Substitutions in an antibody Fv against an S1 motif domain-containing protein

Target, an S1 motif domain-containing protein: MRQGVLMLTDHQECRVTVTAVAPVGVLVDADGDEGFIDQAKLPSWWSDVPHVSVGDRLRAVVLDASRTPPRLSALPGDMRRAETLRRTGQ

Starting Fv, with each chain numbered sequentially: VH: QVQLVQSGSEVKKPGASVKVSCKASGYTFTDEIISWVRQAPGQGLEWMGWIDRNEDLTKYGNNLQGRVTVTTDTSTATAYMEVRSLTSDDTAVYYCARFYYDEDDDSDEVWGQGTLVTVSS VL: DVVMTQSPLSLPVTLGQPASISCRSSQSFPEIFSEYYLNWFQQRPGQSPRRLIYKVSIRDSGVPDRFSGSGSGTTFTLKISRVEAEDVGIYYCMQDYFFPPTFGQGTKVEIK

Modelled complex:
Amino acid sequence: MRQGVLMLTDHQECRVTVTAVAPVGVLVDADGDEGFIDQAKLPSWWSDVPHVSVGDRLRAVVLDASRTPPRLSALPGDMRRAETLRRTGQ
Amino acid sequence: QVQLVQSGSEVKKPGASVKVSCKASGYTFTDEIISWVRQAPGQGLEWMGWIDRNEDLTKYGNNLQGRVTVTTDTSTATAYMEVRSLTSDDTAVYYCARFYYDEDDDSDEVWGQGTLVTVSS
Amino acid sequence: DVVMTQSPLSLPVTLGQPASISCRSSQSFPEIFSEYYLNWFQQRPGQSPRRLIYKVSIRDSGVPDRFSGSGSGTTFTLKISRVEAEDVGIYYCMQDYFFPPTFGQGTKVEIK
């Protein structure tokens, strides 16, 4: 059991590794913490580029740490909004 | 008090285009996805497409791909849906709705009041 | 596209009695993500649709507890434990697990 591990927190940026893929999104690992990125929060879902695969590494931001698993986004706009929220103490 | 208010009903001839507006109020624009759904008279509901209003990203259903364009104007909190090359099969009530909720499964669900588009010669 | 098939299509009910609507999908929804993306909507006469249930069984805000949802795999059920006059309308199931989202054909509930 990990001692003193900090849980993911809202607006936190992290790098994640895809651990499972489904039509609705992907499960990810964020340094030992589980997360979920909904399909609409993946840039590849909106475009013609290949879908993400297990083992892919993504930049992401925590949208809602209170969910099980926490909800994250890989959208650049969500990362920009989270940066603003972190600076203002929100 | 999230509200979606749509533009009024329209009558169009075959071959024309229609553009329906959907104005949002009572919430922030961040992380908002607007869906478009239509309902032909006496028929069920058909999903048409999504737009992420903050990212200006769109994705469309298979039946209308190529004839439908969804756009947004963030400064006015308004989403638009345009259907081109109308036929009588496009006669329907068109709804905008917010019911996609990837960040919060219990987030607010809201529908516009609907816009009747009638296509007749 | 995933086909959602509702039964019955017409459901005359007596006030105060239970009602049950079935929805069957052409594709099975796996449990791996602990989330079923199966929803139920109500459309009262002359009104826009309203979501009643999401994730198979979770009532949306303000929905009376006489509405309940259940099911898994390919078969899902909406139940109204005691039908009231305000429950008249058309009920739709919708899946948004597979793209694109798809609706059932609707079940018209009427008071007989």

All structures and binding outcomes here were predicted by modelling, and none was measured.

For light K55→Y, the model expected binding to hold. This CDR-L2 lysine had sat near the like charge of target R67, whereas tyrosine only grazed target R67 and R71. Heavy I33 gained packing on target W46 and heavy D52 a salt bridge to target K41, but light E35 lost its bridge to target R71. These changes may have cancelled out, and the starting Fv remained the current lead.

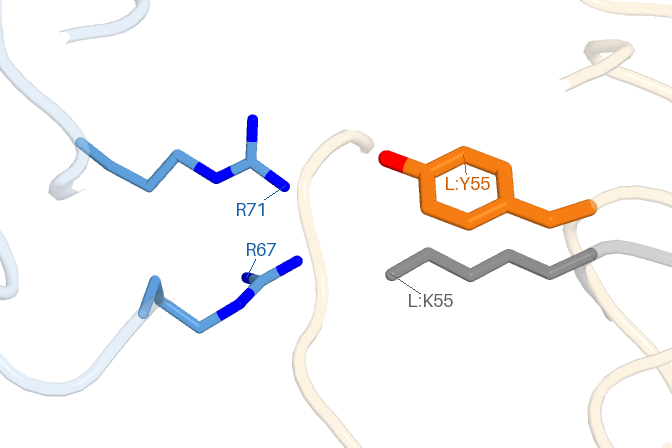
Light K55→Y near target R67 and R71, with the old side chain gray, the new one orange and target residues blue. Dashes in these pictures mark polar contacts in a single prediction; the description keeps to bonds found in a majority of the models.

In the heavy N54→D + light F33→L design, predicted recognition of the target was poorer. Heavy N54 in CDR-H2 had brushed target R81, while light F33 in CDR-L1 had packed on target A22, L27 and F36. Leucine may have fitted that hydrophobic patch less well, but no reliable pose emerged and neither substitution could be singled out. Both were dropped.

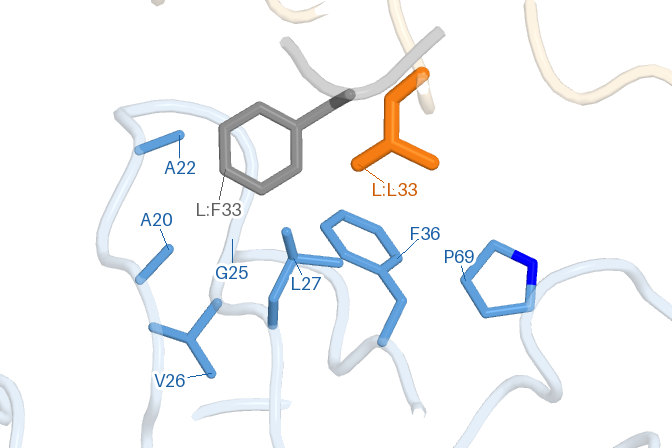
Light F33→L among target residues including A22, L27 and F36.

Heavy Y100→R was expected to leave binding about unchanged. The CDR-H3 tyrosine had no steady target contact. Arginine formed a salt bridge with target D38, and heavy E103 gained one with target R71. Exposed charge pairs often repay little more than the cost of shedding water, which may explain the lack of benefit. Tyrosine stayed.

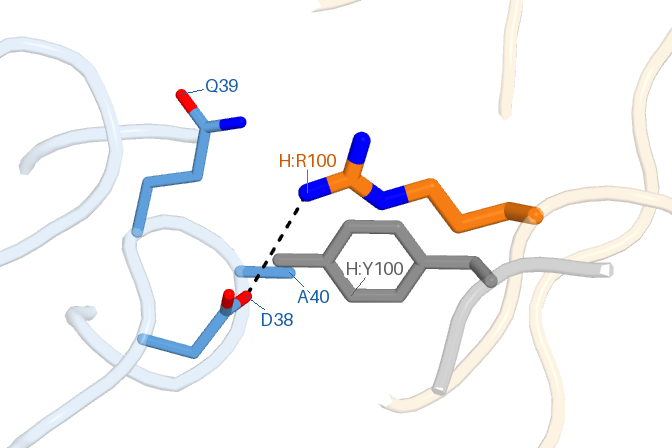
Heavy Y100→R beside target D38, Q39 and A40.

Relative to the current lead, light Y97→G made the Fv a poorer predicted binder. The CDR-L3 tyrosine had packed on target loop residues P23 and V24. The new pose was uncertain, but glycine offers no side chain for packing and loosens the backbone, either of which could have hurt. It was discarded.

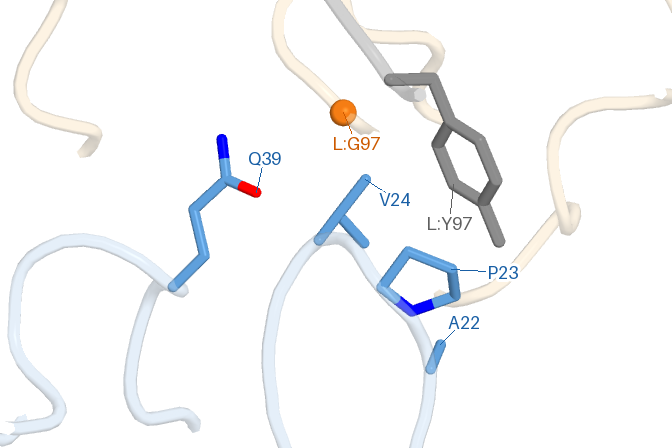
Light Y97→G beside target A22, P23, V24 and Q39.

With heavy Y101→T in place, the Fv outperformed the current lead in predicted binding. Neither residue at this CDR-H3 position touched the target steadily, but neighboring heavy D102 gained a backbone hydrogen bond to target R67. The smaller, branched threonine perhaps helped indirectly by letting the loop settle differently. This design became the current lead.

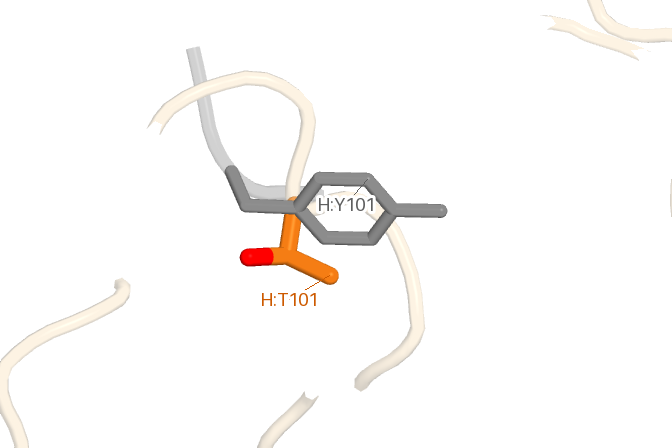
Heavy Y101→T, with no target residue close enough to be drawn.

Against the current lead, heavy T58→L + light Y37→W was predicted to leave a far poorer binder. Heavy T58 in CDR-H2 had only skimmed target W46, and light Y37 in CDR-L1 had packed on target V24. Both replacements added bulk and might have crowded their surroundings, though the model could not place the Fv well enough to show this. Neither was kept.

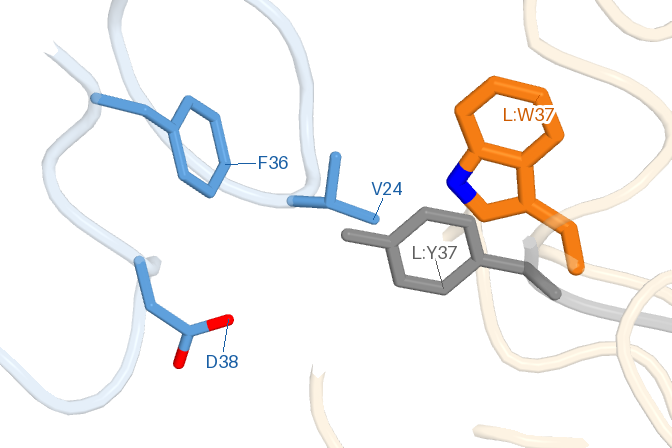
Light Y37→W near target V24, F36 and D38, with the variant laid onto the earlier design's pose.

For heavy D52→T + light Y37→L, the model expected binding to fall. Heavy D52 in CDR-H2 had rested against target W46, and light Y37 against target V24. The pair removed a negative charge and an aromatic ring, and gave no dependable pose. Enlarging and shrinking light Y37 had now both accompanied losses, hinting that tyrosine suited the site, although a second substitution clouded each case. The current lead stood.

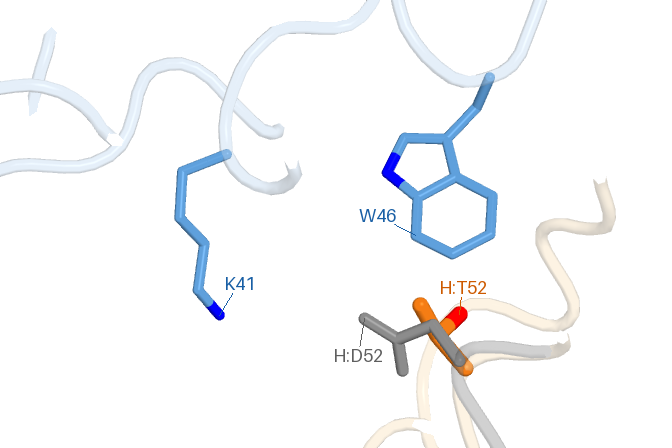
Heavy D52→T beside target K41 and W46.

In the heavy L57→T design, predicted recognition was far poorer. This CDR-H2 leucine had packed on W46, a tryptophan in a target helix. The pose became unreliable, but the shorter, more polar threonine probably could not cover the indole ring as leucine had. With no other change involved, this marked heavy L57 as important, and it was retained.

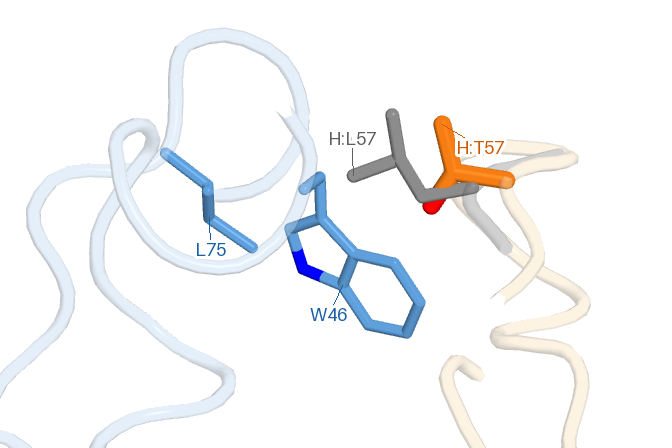
Heavy L57→T beside target W46 and L75.

Light F99→I was expected to weaken binding. The CDR-L3 phenylalanine had packed against the adjacent target tryptophan, W45. No trustworthy pose was found for isoleucine. Since both side chains are hydrophobic, the loss suggested that a flat aromatic face mattered here. The substitution was set aside.

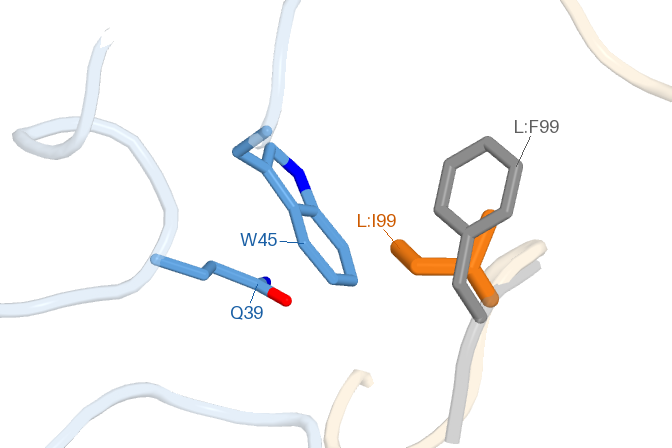
Light F99→I beside target Q39 and W45.

Relative to the current lead, heavy K59→R gave a roughly equivalent predicted binder. Like lysine, arginine at this CDR-H2 position hydrogen-bonded to the backbone of target W45 and packed on target W45 and W46. Both have a long nonpolar stem and a positive tip, which likely made them interchangeable. Light I32 gained packing on target A22, while heavy D102 lost its backbone hydrogen bond to target R67. Lysine stayed.

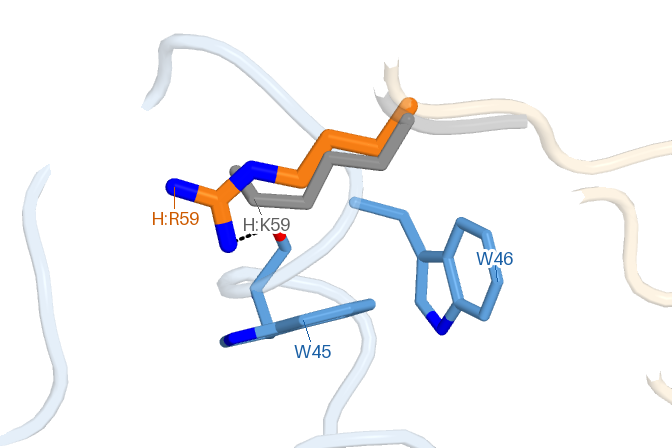
Heavy K59→R against target W45 and W46.

With heavy E55→P + light D96→N, the Fv was predicted to fall far short of the current lead. Heavy E55 in CDR-H2 had packed on target L75 and formed a salt bridge with target R81, despite lying near the like charge of target D78. Light D96 in CDR-L3 had lightly touched target V24 and Q39. Proline removed the charge and may have distorted the loop, but with two changes and an unresolved pose, the cause stayed open. Both were dropped.

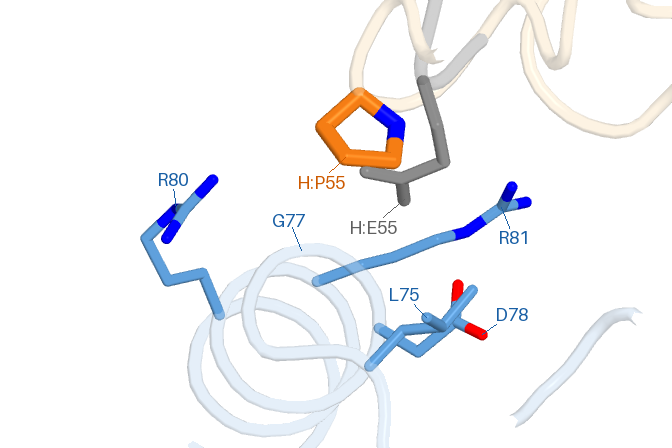
Heavy E55→P near target L75, G77, D78, R80 and R81.

Against the current lead, heavy E103→S + light F33→I was predicted to leave a better binder. Heavy E103 in CDR-H3 had grazed target D64 and R67, while serine grazed only R67. Light F33 had packed on target A22, V24, L27 and F36; isoleucine kept the latter two and added P69. Heavy E55 lost its bridge to target R81. Shifted packing or less negative charge near target D64 could have helped, but the effects were not separable. Both substitutions were carried forward.

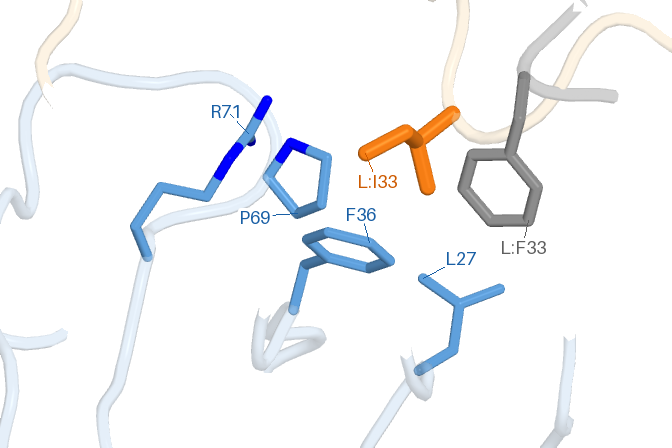
Light F33→I near target L27, F36, P69 and R71, with the old binder laid onto the new pose.

For heavy S103→R + light I33→V, the model expected binding to drop. Arginine, like serine, made only glancing contact with target R67. Valine, one carbon shorter than isoleucine, lost steady contact with target L27, F36 and P69. That lost packing was the more visible explanation, although the added positive charge could have contributed. The current lead was unchanged.

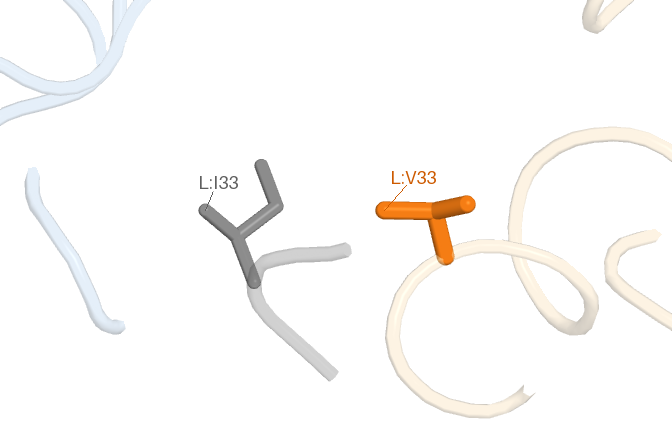
Light I33→V, with the old binder laid onto the new pose and no target residue close enough to be drawn.

In the heavy K59→I + heavy D104→N design, predicted recognition was far poorer, and the pose was uncertain. Isoleucine's side chain could not donate the hydrogen bond that lysine and arginine had made to the target W45 backbone. Heavy D104 in CDR-H3 had packed on target R67 near the like charge of target D64, so neutralizing it could have removed attraction as well as repulsion. Either change might have been responsible, and neither was kept.

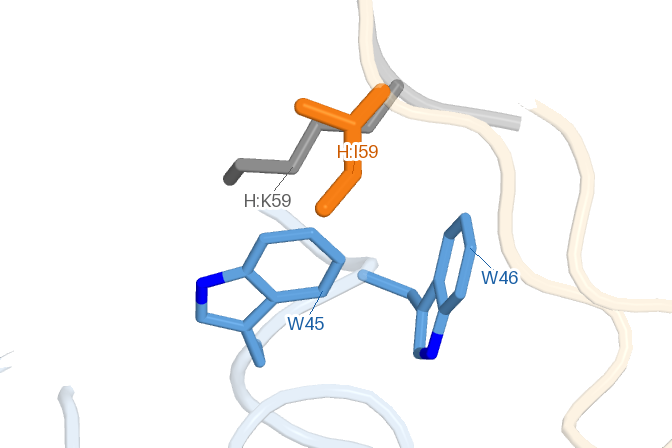
Heavy K59→I beside target W45 and W46, with the variant laid onto the earlier design's pose.

Light F29→L was expected to strengthen binding. Neither side chain at this CDR-L1 position made steady contact with the target, so the contacts did not explain the gain. An effect on loop shape was one possibility. The design became the current lead.

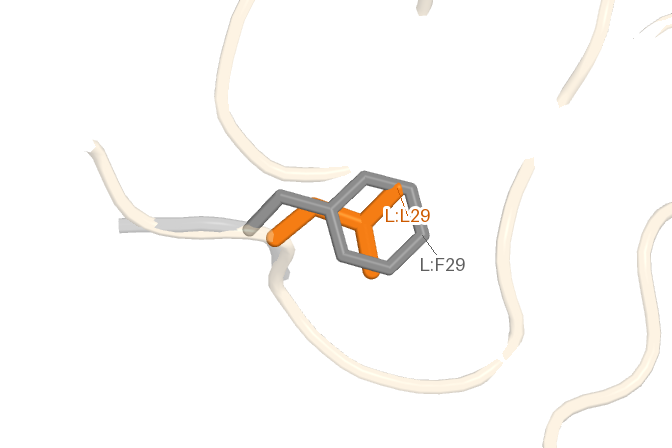
Light F29→L, with no target residue near enough to be drawn.

Relative to the current lead, light I32→F + light F99→Y made a better predicted binder. Light I32 in CDR-L1 had only brushed target A22 and V24, whereas phenylalanine packed on both and reached target L27 and F36. Tyrosine at light 99 preserved the aromatic packing on target W45. Fuller coverage of the hydrophobic patch was the likelier source of the gain, though neither change was tested alone. Both were adopted.

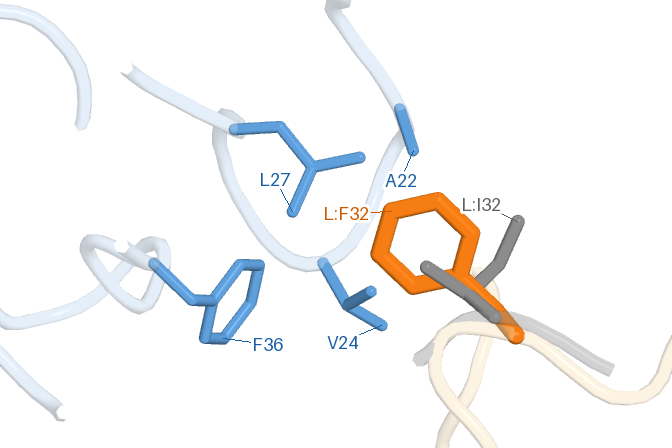
Light I32→F against target A22, V24, L27 and F36.

With heavy N54→D + heavy E109→M, the Fv about matched the current lead in predicted binding. Aspartate turned a slight contact with target R81 into a salt bridge, while position 109 in CDR-H3 had no steady target contact before or after. Heavy I33 gained packing on target W46, and heavy D102 on target F36. These additions brought no clear benefit and were not kept. The tolerance of heavy N54→D here pointed tentatively to light F33→L in the earlier loss, although the background had changed.

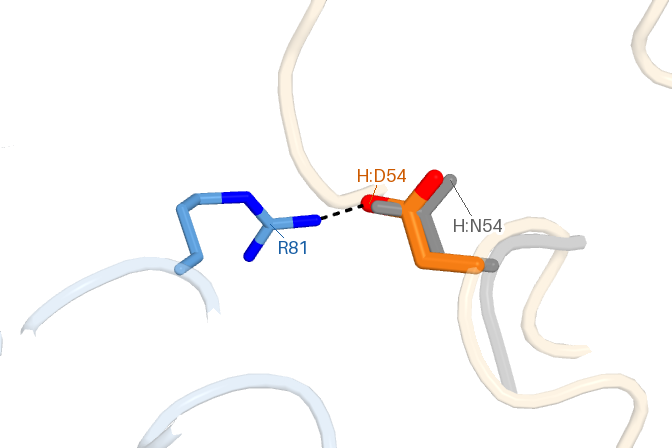
Heavy N54→D beside target R81.

The best design overall combined heavy Y101→T + E103→S with light F29→L + I32→F + F33→I + F99→Y. It had a confidently modelled interface and was predicted to bind far better than the starting Fv.

Its sequence: VH: QVQLVQSGSEVKKPGASVKVSCKASGYTFTDEIISWVRQAPGQGLEWMGWIDRNEDLTKYGNNLQGRVTVTTDTSTATAYMEVRSLTSDDTAVYYCARFYTDSDDDSDEVWGQGTLVTVSS VL: DVVMTQSPLSLPVTLGQPASISCRSSQSLPEFISEYYLNWFQQRPGQSPRRLIYKVSIRDSGVPDRFSGSGSGTTFTLKISRVEAEDVGIYYCMQDYFYPPTFGQGTKVEIK

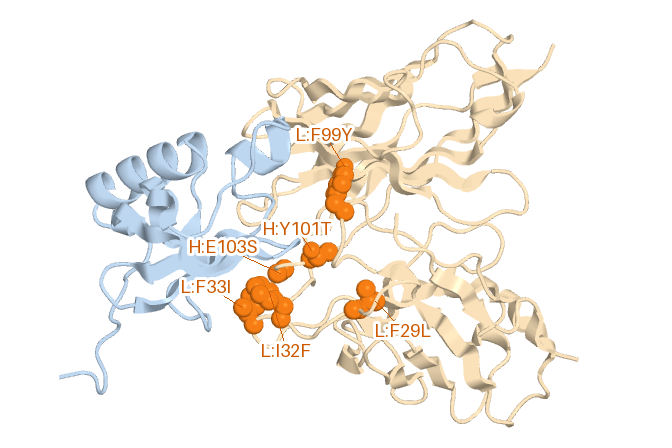
The whole final complex, with the target pale blue, the binder pale orange and side chains that differ from the start as orange spheres.

The predictions favored close coverage of two hydrophobic areas on this target. Around target W45 and W46, they favored leucine at heavy 57, an aromatic ring at light 99, and lysine or arginine at heavy 59, alongside the packing of heavy W50 and D52. Across target A22, P23, V24, L27, F36 and P69, they favored phenylalanine at light 32, isoleucine at light 33 and tyrosine at light 97, supported by light Y37 and F98.

In the best model, acidic heavy D102 and light E35 paired with target R67 and R71, and heavy E55 hydrogen-bonded to the backbone of target G77 and D78. Adding salt bridges, however, brought no clear predicted gain, whereas smaller residues at heavy 101 and light 29 helped without steady target contact. The predictions argued against threonine at heavy 57, glycine at light 97 and isoleucine at light 99. More tentatively, because these changes came in pairs, they also disfavored leucine or valine at light 33, replacing light Y37, proline at heavy 55 and removing the hydrogen-bond donor at heavy 59.